Design review of a minibinder against a Parcubacteria DUF5659 domain-containing protein

Target sequence: MAVPTKIKLKDFFKAVQLIAVEKGITANPYKGSRGSAVCFRFFKKNEETPFYLFCYDEDLHSRVIYSDDLKKACKGLGINKKEFEGFVKKMR

Starting minibinder: SKEEEERIIKEIIGALAGLIANHKSAGEKVAKEYTFEEFSDLLLKNFGVLEMIGEEELEDKEALEIFVKFAKENPEEYARRFWDMLMKLIKEAQ

Predicted starting complex, target first:
């Protein structure tokens, strides 16, 4: 059962960008092979081979990131969900 | 008109660069540790994230389309203008 967070997709995308920049990571989104899938490849600065990849199904109804997908993003960024949530709050 | 399109492009670049500049740790990281060439590579690889932000934020879909077309057709100019705006905004945020 998918568990939504309170984080809207717009804030998720902004936070991913900010955290990636802070970590020296390039976050490259692309469409996955299945319909609504959105994928991210993460690169270290100046590297052509990604070190991490995750995909999630975009929820067109709620427009929030789900908890399991947030966990995947956090793993790639090298932070935990609490730290990610803190970044979102600071963006305000 | 051409003047209106330029205004839209400048405004969107300013908003996106401002996202980074107004986050002190990210802005300082870019200013201290990125060359223009390194940031340009990041910016062009991250374009899809900026598009997604625009789709969620902007009610004016025509303005977003104008920006996306400009950036895709003029990637080197887009990167230069983004970088110049970003450096300006980082200084103003300090």
């Amino acid at each position: 059962m998918a568990v939504p967070t309170k984080i809207k997709l717009k804030d998720f995308f902004k936070a991913v960008q900010l955290i990636a920049v802070e970590k020296g990571i390039t976050a490259n989104p692309y469409k996955g092979s299945r319909g609504s899938a959105v994928c991210f490849r993460f690169f270290k600065k100046n590297e052509e081979t990604p070190f991490y990849l995750f995909c999630y199904d975009e929820d067109l109804h709620s427009r929030v990131i789900y908890s399991d997908d947030l966990k995947k993003a956090c793993k790639g960024l090298g932070i935990n969900k609490k730290e990610f949530e803190g970044f979102v709050k600071k963006m305000r | 008109s051409k003047e209106e399109e330029e205004r839209i492009i400048k405004e969107i670049i300013g908003a996106l660069a401002g996202l980074i500049a107004n986050h002190k740790s990210a802005g300082e990281k870019v200013a201290k540790e990125y060359t223009f060439e390194e940031f340009s590579d990041l910016l062009l690889k991250n374009f899809g994230v900026l598009e997604m932000i625009g789709e969620e934020e902007l009610e004016d879909k025509e303005a977003l389309e104008i920006f996306v077309k400009f950036a895709k057709e003029n990637p080197e100019e887009y990167a230069r203008r983004f970088w110049d705006m970003l450096m300006k905004l980082i200084k103003e945020a300090q």

All structures here were computed rather than measured, as was every judgement that an edit strengthened, weakened or preserved binding.

Design 1. L19V/H23K scored far below the starting design. Binder L19 had rested against target K14 and L18, and binder H23, in a loop, against target L18 and F87. The variant could not be placed reliably on the target. Shortening the leucine or trading a ring for a flexible cation may have loosened this largely nonpolar contact.

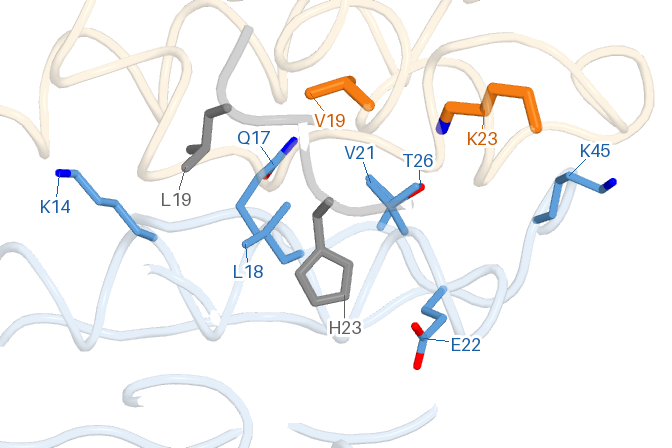
L19V/H23K laid onto the earlier pose near target K14, L18 and E22, with old side chains gray, new ones orange and target residues blue. The close-ups each come from a single predicted structure, whose polar contacts are dashed; the discussion ignores those that don't recur across predictions.

Design 2. H23Y was a much poorer predicted binder than the starting design. The tyrosine still touched target L18 and F87, but binder E56, in helix 3, lost contact with target F13. The larger ring may have shifted how the binder sat, although the contacts hardly explained so large a drop.

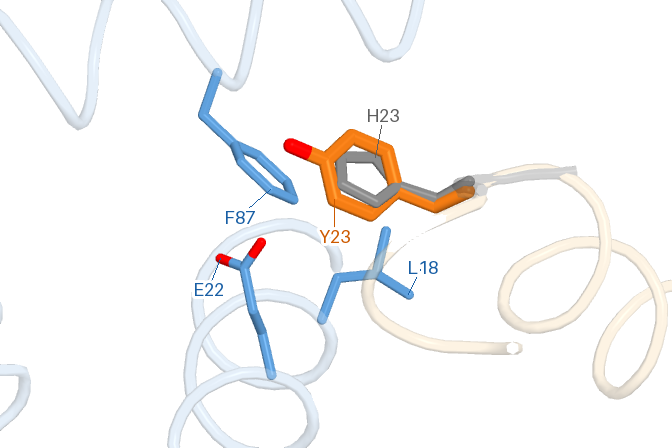
H23Y beside target L18, E22 and F87.

Design 3. L19F/H23R ranked far worse than the start. No dependable pose remained to show what became of the contacts with target K14, L18 and F87. Phenylalanine may have been too bulky, or arginine ill suited to nonpolar neighbours close to target lysines.

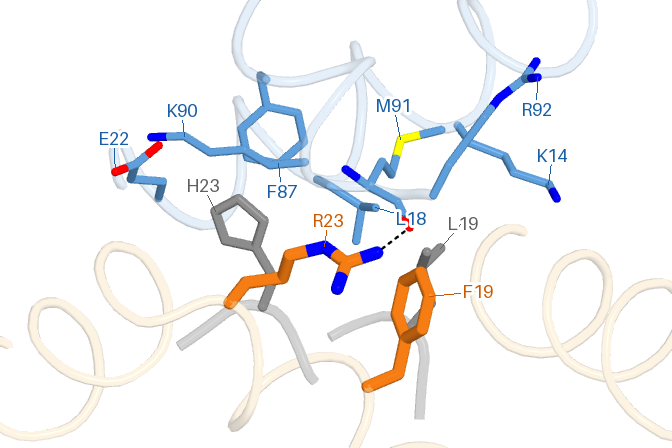
L19F/H23R near target K14, L18, F87 and K90.

Design 4. Y78F scored above the start and became the working design. Neither residue at this helix 5 position made steady contact with the target, so removing the hydroxyl presumably acted through the binder's own packing. Binder I20 gained contact with target V21, binder Y34 a hydrogen bond to the V21 backbone, and binder L42 contact with target G24. Meanwhile binder S25, E33 and E57 lost, respectively, their packing against target E22, backbone hydrogen bond to target K45 and packing against target K14.

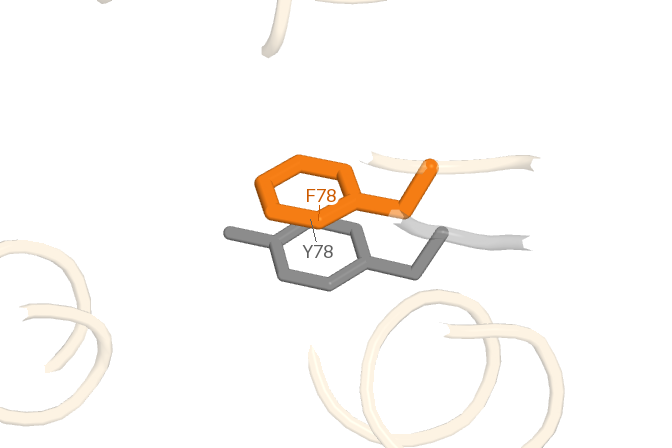
Y78F, with no target residue close enough to draw.

Design 5. K45N/F70Y was far inferior to the working design by the score, and its placement was uncertain. Binder K45, in helix 3, had lain against target T26 and made a backbone hydrogen bond with target N28, while binder F70, in helix 4, had no steady target contact. Asparagine may have lacked the reach to cover the threonine, or the added hydroxyl may have disturbed the binder's fold.

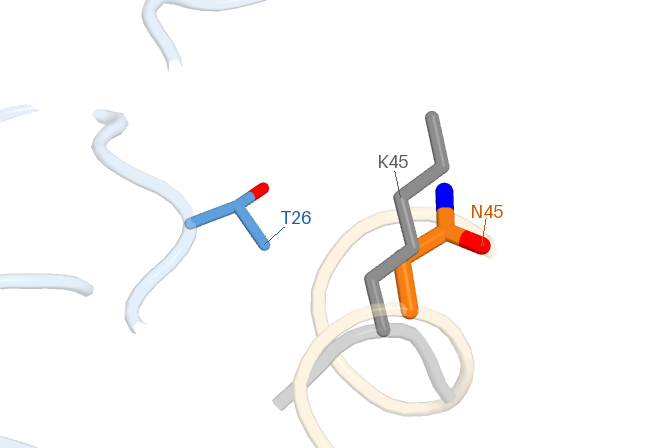
K45N laid onto the earlier pose beside target T26.

Design 6. K45L/M52F ranked far below the working design, with no credible pose. Besides replacing the lysine at target T26, it altered binder M52, which had fitted against target F13 and P29. A flexible methionine can mould itself to such rings in ways that a rigid phenylalanine perhaps could not.

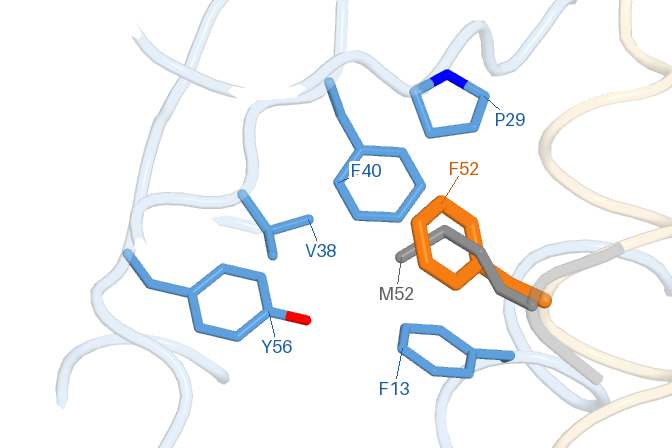
M52F laid onto the earlier pose among target F13, P29, V38 and F40.

Design 7. H23N/G48A was a far poorer predicted binder and could not be docked with confidence. In the working design, binder H23 touched target L18, F87 and K90, and binder G48 just grazed target P29. Asparagine kept some of histidine's polarity but gave up the ring, and the alanine methyl may have crowded the proline.

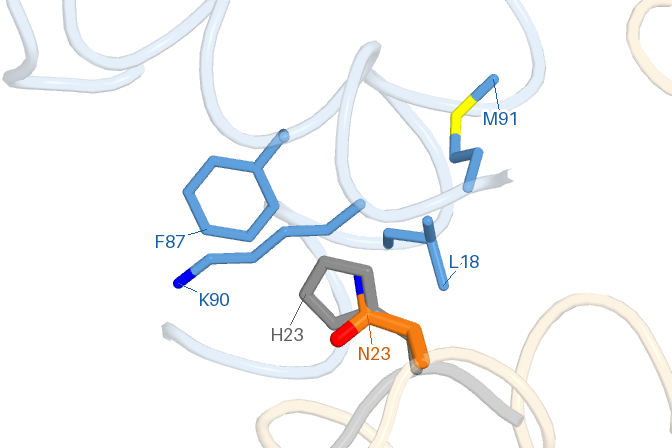
H23N laid onto the earlier pose near target L18, F87, K90 and M91.

Design 8. L42I/E56Q scored far below the working design, leaving the complex ill defined. Binder L42 had covered target V21 and G24. Binder E56 had lain along target L9, K10 and F13 and formed a salt bridge with target R63. Glutamine would have eased repulsion from nearby target E58 but forfeited that bridge, while isoleucine's branching near the backbone may have fitted less well.

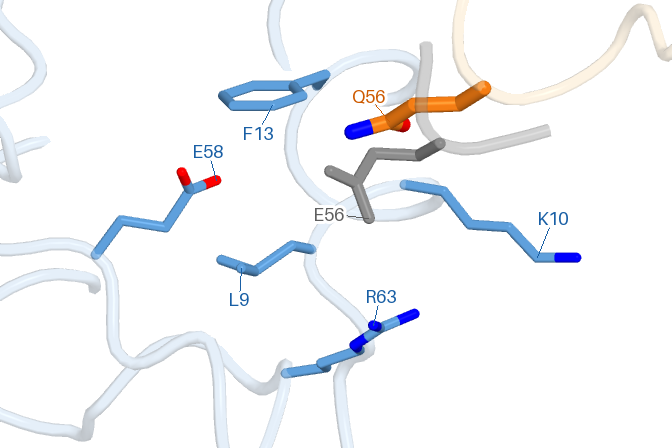
E56Q among target L9, K10, F13, E58 and R63.

Design 9. K45L/E57Q ranked far worse, again without a trustworthy pose. Binder E57 had formed a salt bridge with target K14, which a neutral amide could not reproduce. Since K45L had also featured in the drop in design 6, the lost charge at position 57 was only one possible cause.

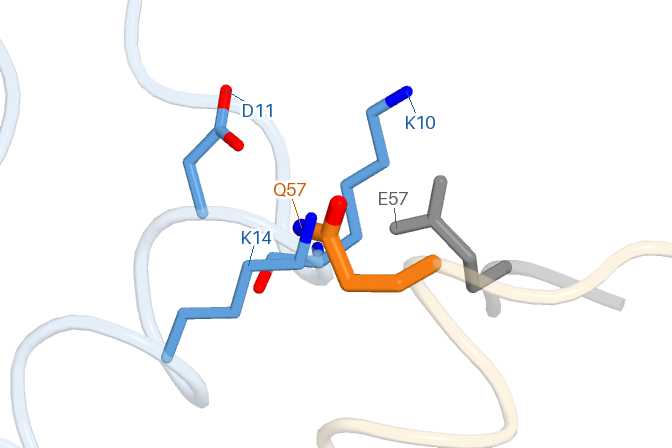
E57Q laid onto the earlier pose near target K10, D11 and K14.

Design 10. By the score, E38R/E57M was greatly inferior to the working design, and no reliable complex emerged. Binder E38 had paired with target K45, and binder E57 with target K14. Reversing one charge and removing the other probably left the binder a poor match for these lysines.

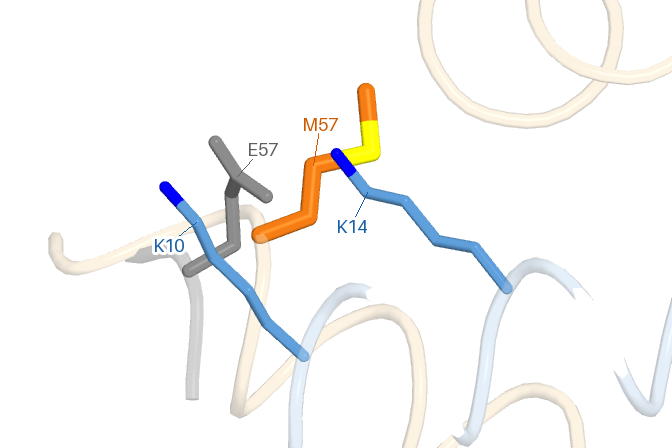
E57M laid onto the earlier pose near target K10 and K14.

Design 11. Y34R/I53V was a much poorer predicted binder, with its position on the target unresolved. Binder Y34, in a loop, had both leaned on target V21 and hydrogen bonded to its backbone, while binder I53 had met target F13 and K14. Arginine may not have filled the tyrosine's double role, and valine offered less nonpolar surface.

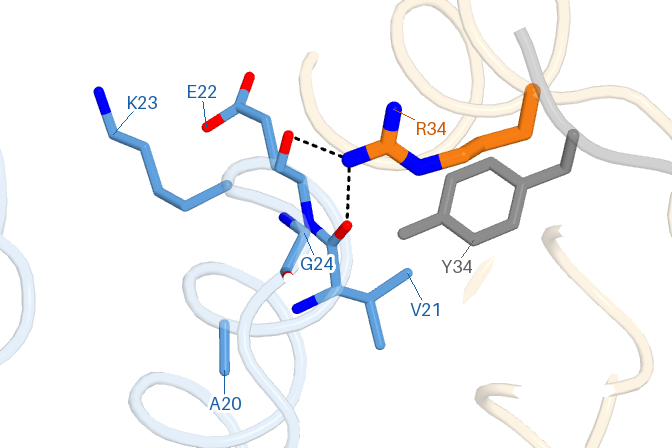
Y34R near target A20, V21, E22 and G24.

Design 12. G14R/G54L ranked better and became the new working design. Neither position touched the target steadily before or after, so contacts did not explain the gain. The glycines lay in binder helices 1 and 3, and because glycine favors helices less than arginine or leucine does, either replacement may have steadied the fold.

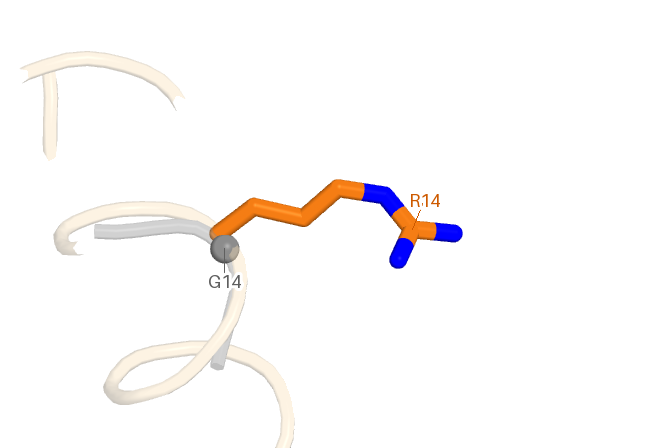
G14R, with no target residue within drawing range.

Design 13. A26K/M52Y scored far below the new working design and yielded no convincing pose. Binder A26, in helix 2, had made a backbone hydrogen bond with target E22, and a lysine there brought no evident benefit despite the neighbouring acid. As in design 6, an aromatic ring replaced the binder methionine at target F13 and P29, hinting at limited room without proving it.

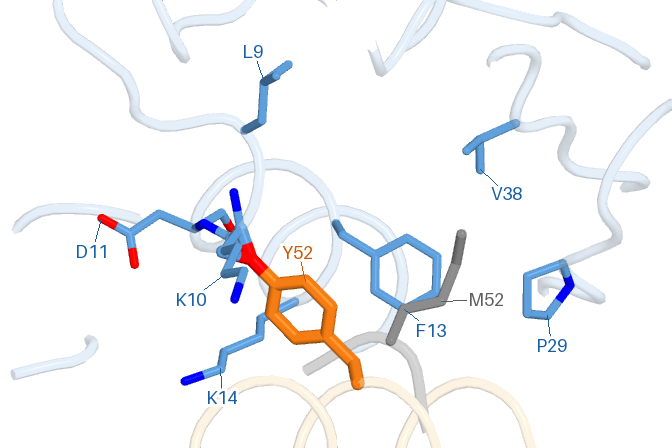
M52Y near target K10, F13, K14 and P29.

Design 14. D41T/L50M scored about level with the working design and was not kept. Binder D41 had only brushed target N46, and threonine made no steady contact. Binder L50 had rested on target Q17, which methionine scarcely reached. Contacts from binder I20 to target L18 and binder Y34 to target V21 also lapsed, suggesting some tolerance in these details.

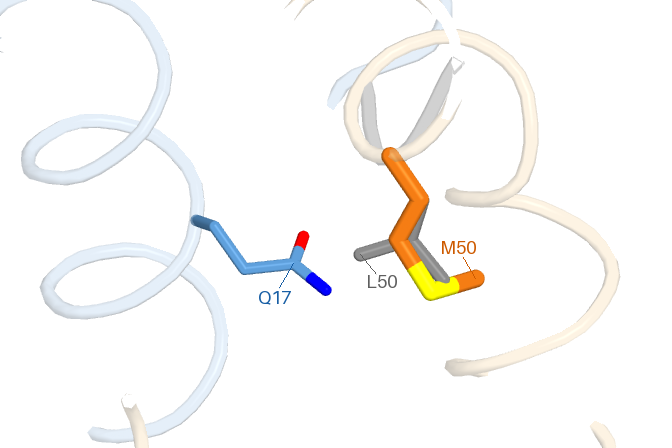
L50M beside target Q17.

Design 15. A26G/L42I ranked far worse, and its placement was unreliable. Glycine could in principle have kept the backbone bond to target E22, but may have weakened binder helix 2. Isoleucine again replaced the leucine over target V21 and G24, as in design 8, making it a suspect although it was never tested alone.

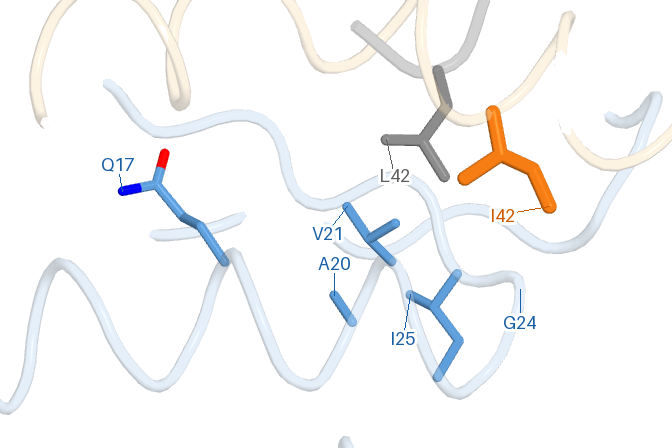
L42I near target Q17, A20, V21 and G24.

Design 16. A26V/E33D was superior by the score and took over as the working design. Where the binder's alanine had offered a backbone hydrogen bond to target E22, valine nestled against target L18, V21 and E22. Binder position 33 had no steady target contact as either acid. Binder I20 lost contact with target V21, and binder S25 its hydrogen bond to target E22. The added nonpolar packing was the likelier source of the gain, though the edits were not separated.

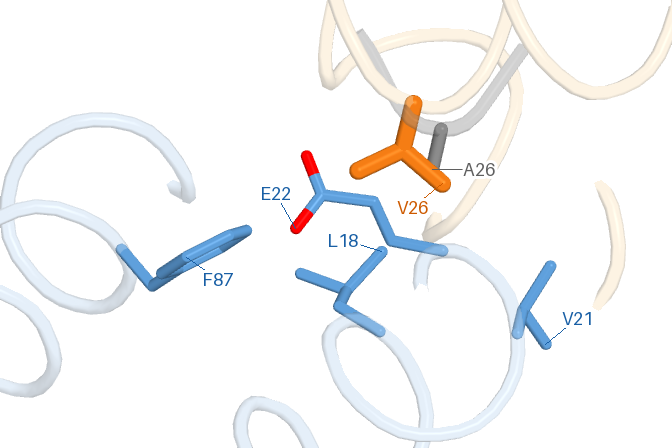
A26V among target L18, V21, E22 and F87.

Design 17. L42T/K45Y was a far poorer predicted binder than the working design, with no dependable pose. Threonine put a shorter, polar side chain where binder L42 had covered target V21 and G24, and tyrosine put a bulky ring where binder K45 had met target T26. Either could have unseated helix 3.

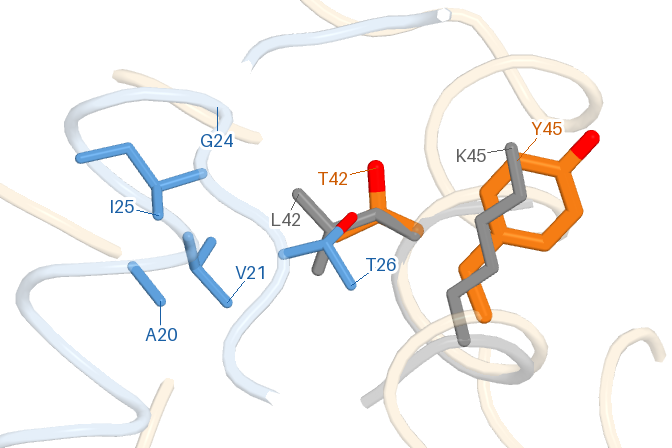
L42T/K45Y laid onto the earlier pose near target V21, G24 and T26.

Design 16 was the best overall, carrying G14R/A26V/E33D/G54L/Y78F. It ranked far better than the start and had a confidently predicted interface.

Final sequence: SKEEEERIIKEIIRALAGLIANHKSVGEKVAKDYTFEEFSDLLLKNFGVLEMILEEELEDKEALEIFVKFAKENPEEFARRFWDMLMKLIKEAQ

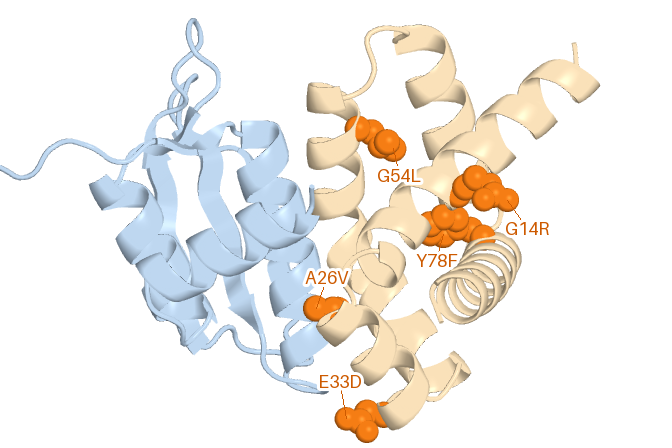
The final complex, with the target pale blue, the binder pale orange and side chains that differ from the start as orange spheres.

For this target, the predictions favored nonpolar cover of two patches. Around target L18, V21 and F87, the binder used L19, H23, a compact V26, L42 and Y34, which also hydrogen bonded to the target backbone. Around target F13 and P29, it used aliphatic V49 and I53 and flexible M52. Between these patches, binder K45 and N46 lay against target T26, with N46 bonding to the backbone of target A27. The predictions also favored acids at binder positions 38, 56 and 57, facing target K45, R63 and the K10/K14 pair respectively.

The clearest edit to avoid was H23Y, the only large loss traced to a single change. Other replacements of binder H23, any tested change to L19, L42 or K45, aromatics at 52 and removal of those acids also accompanied large predicted losses, but always alongside a second edit. The designs the predictions favored kept these residues, and instead added modest nonpolar bulk at 26, replaced helical glycines at 14 and 54, or removed a hydroxyl away from the interface at 78.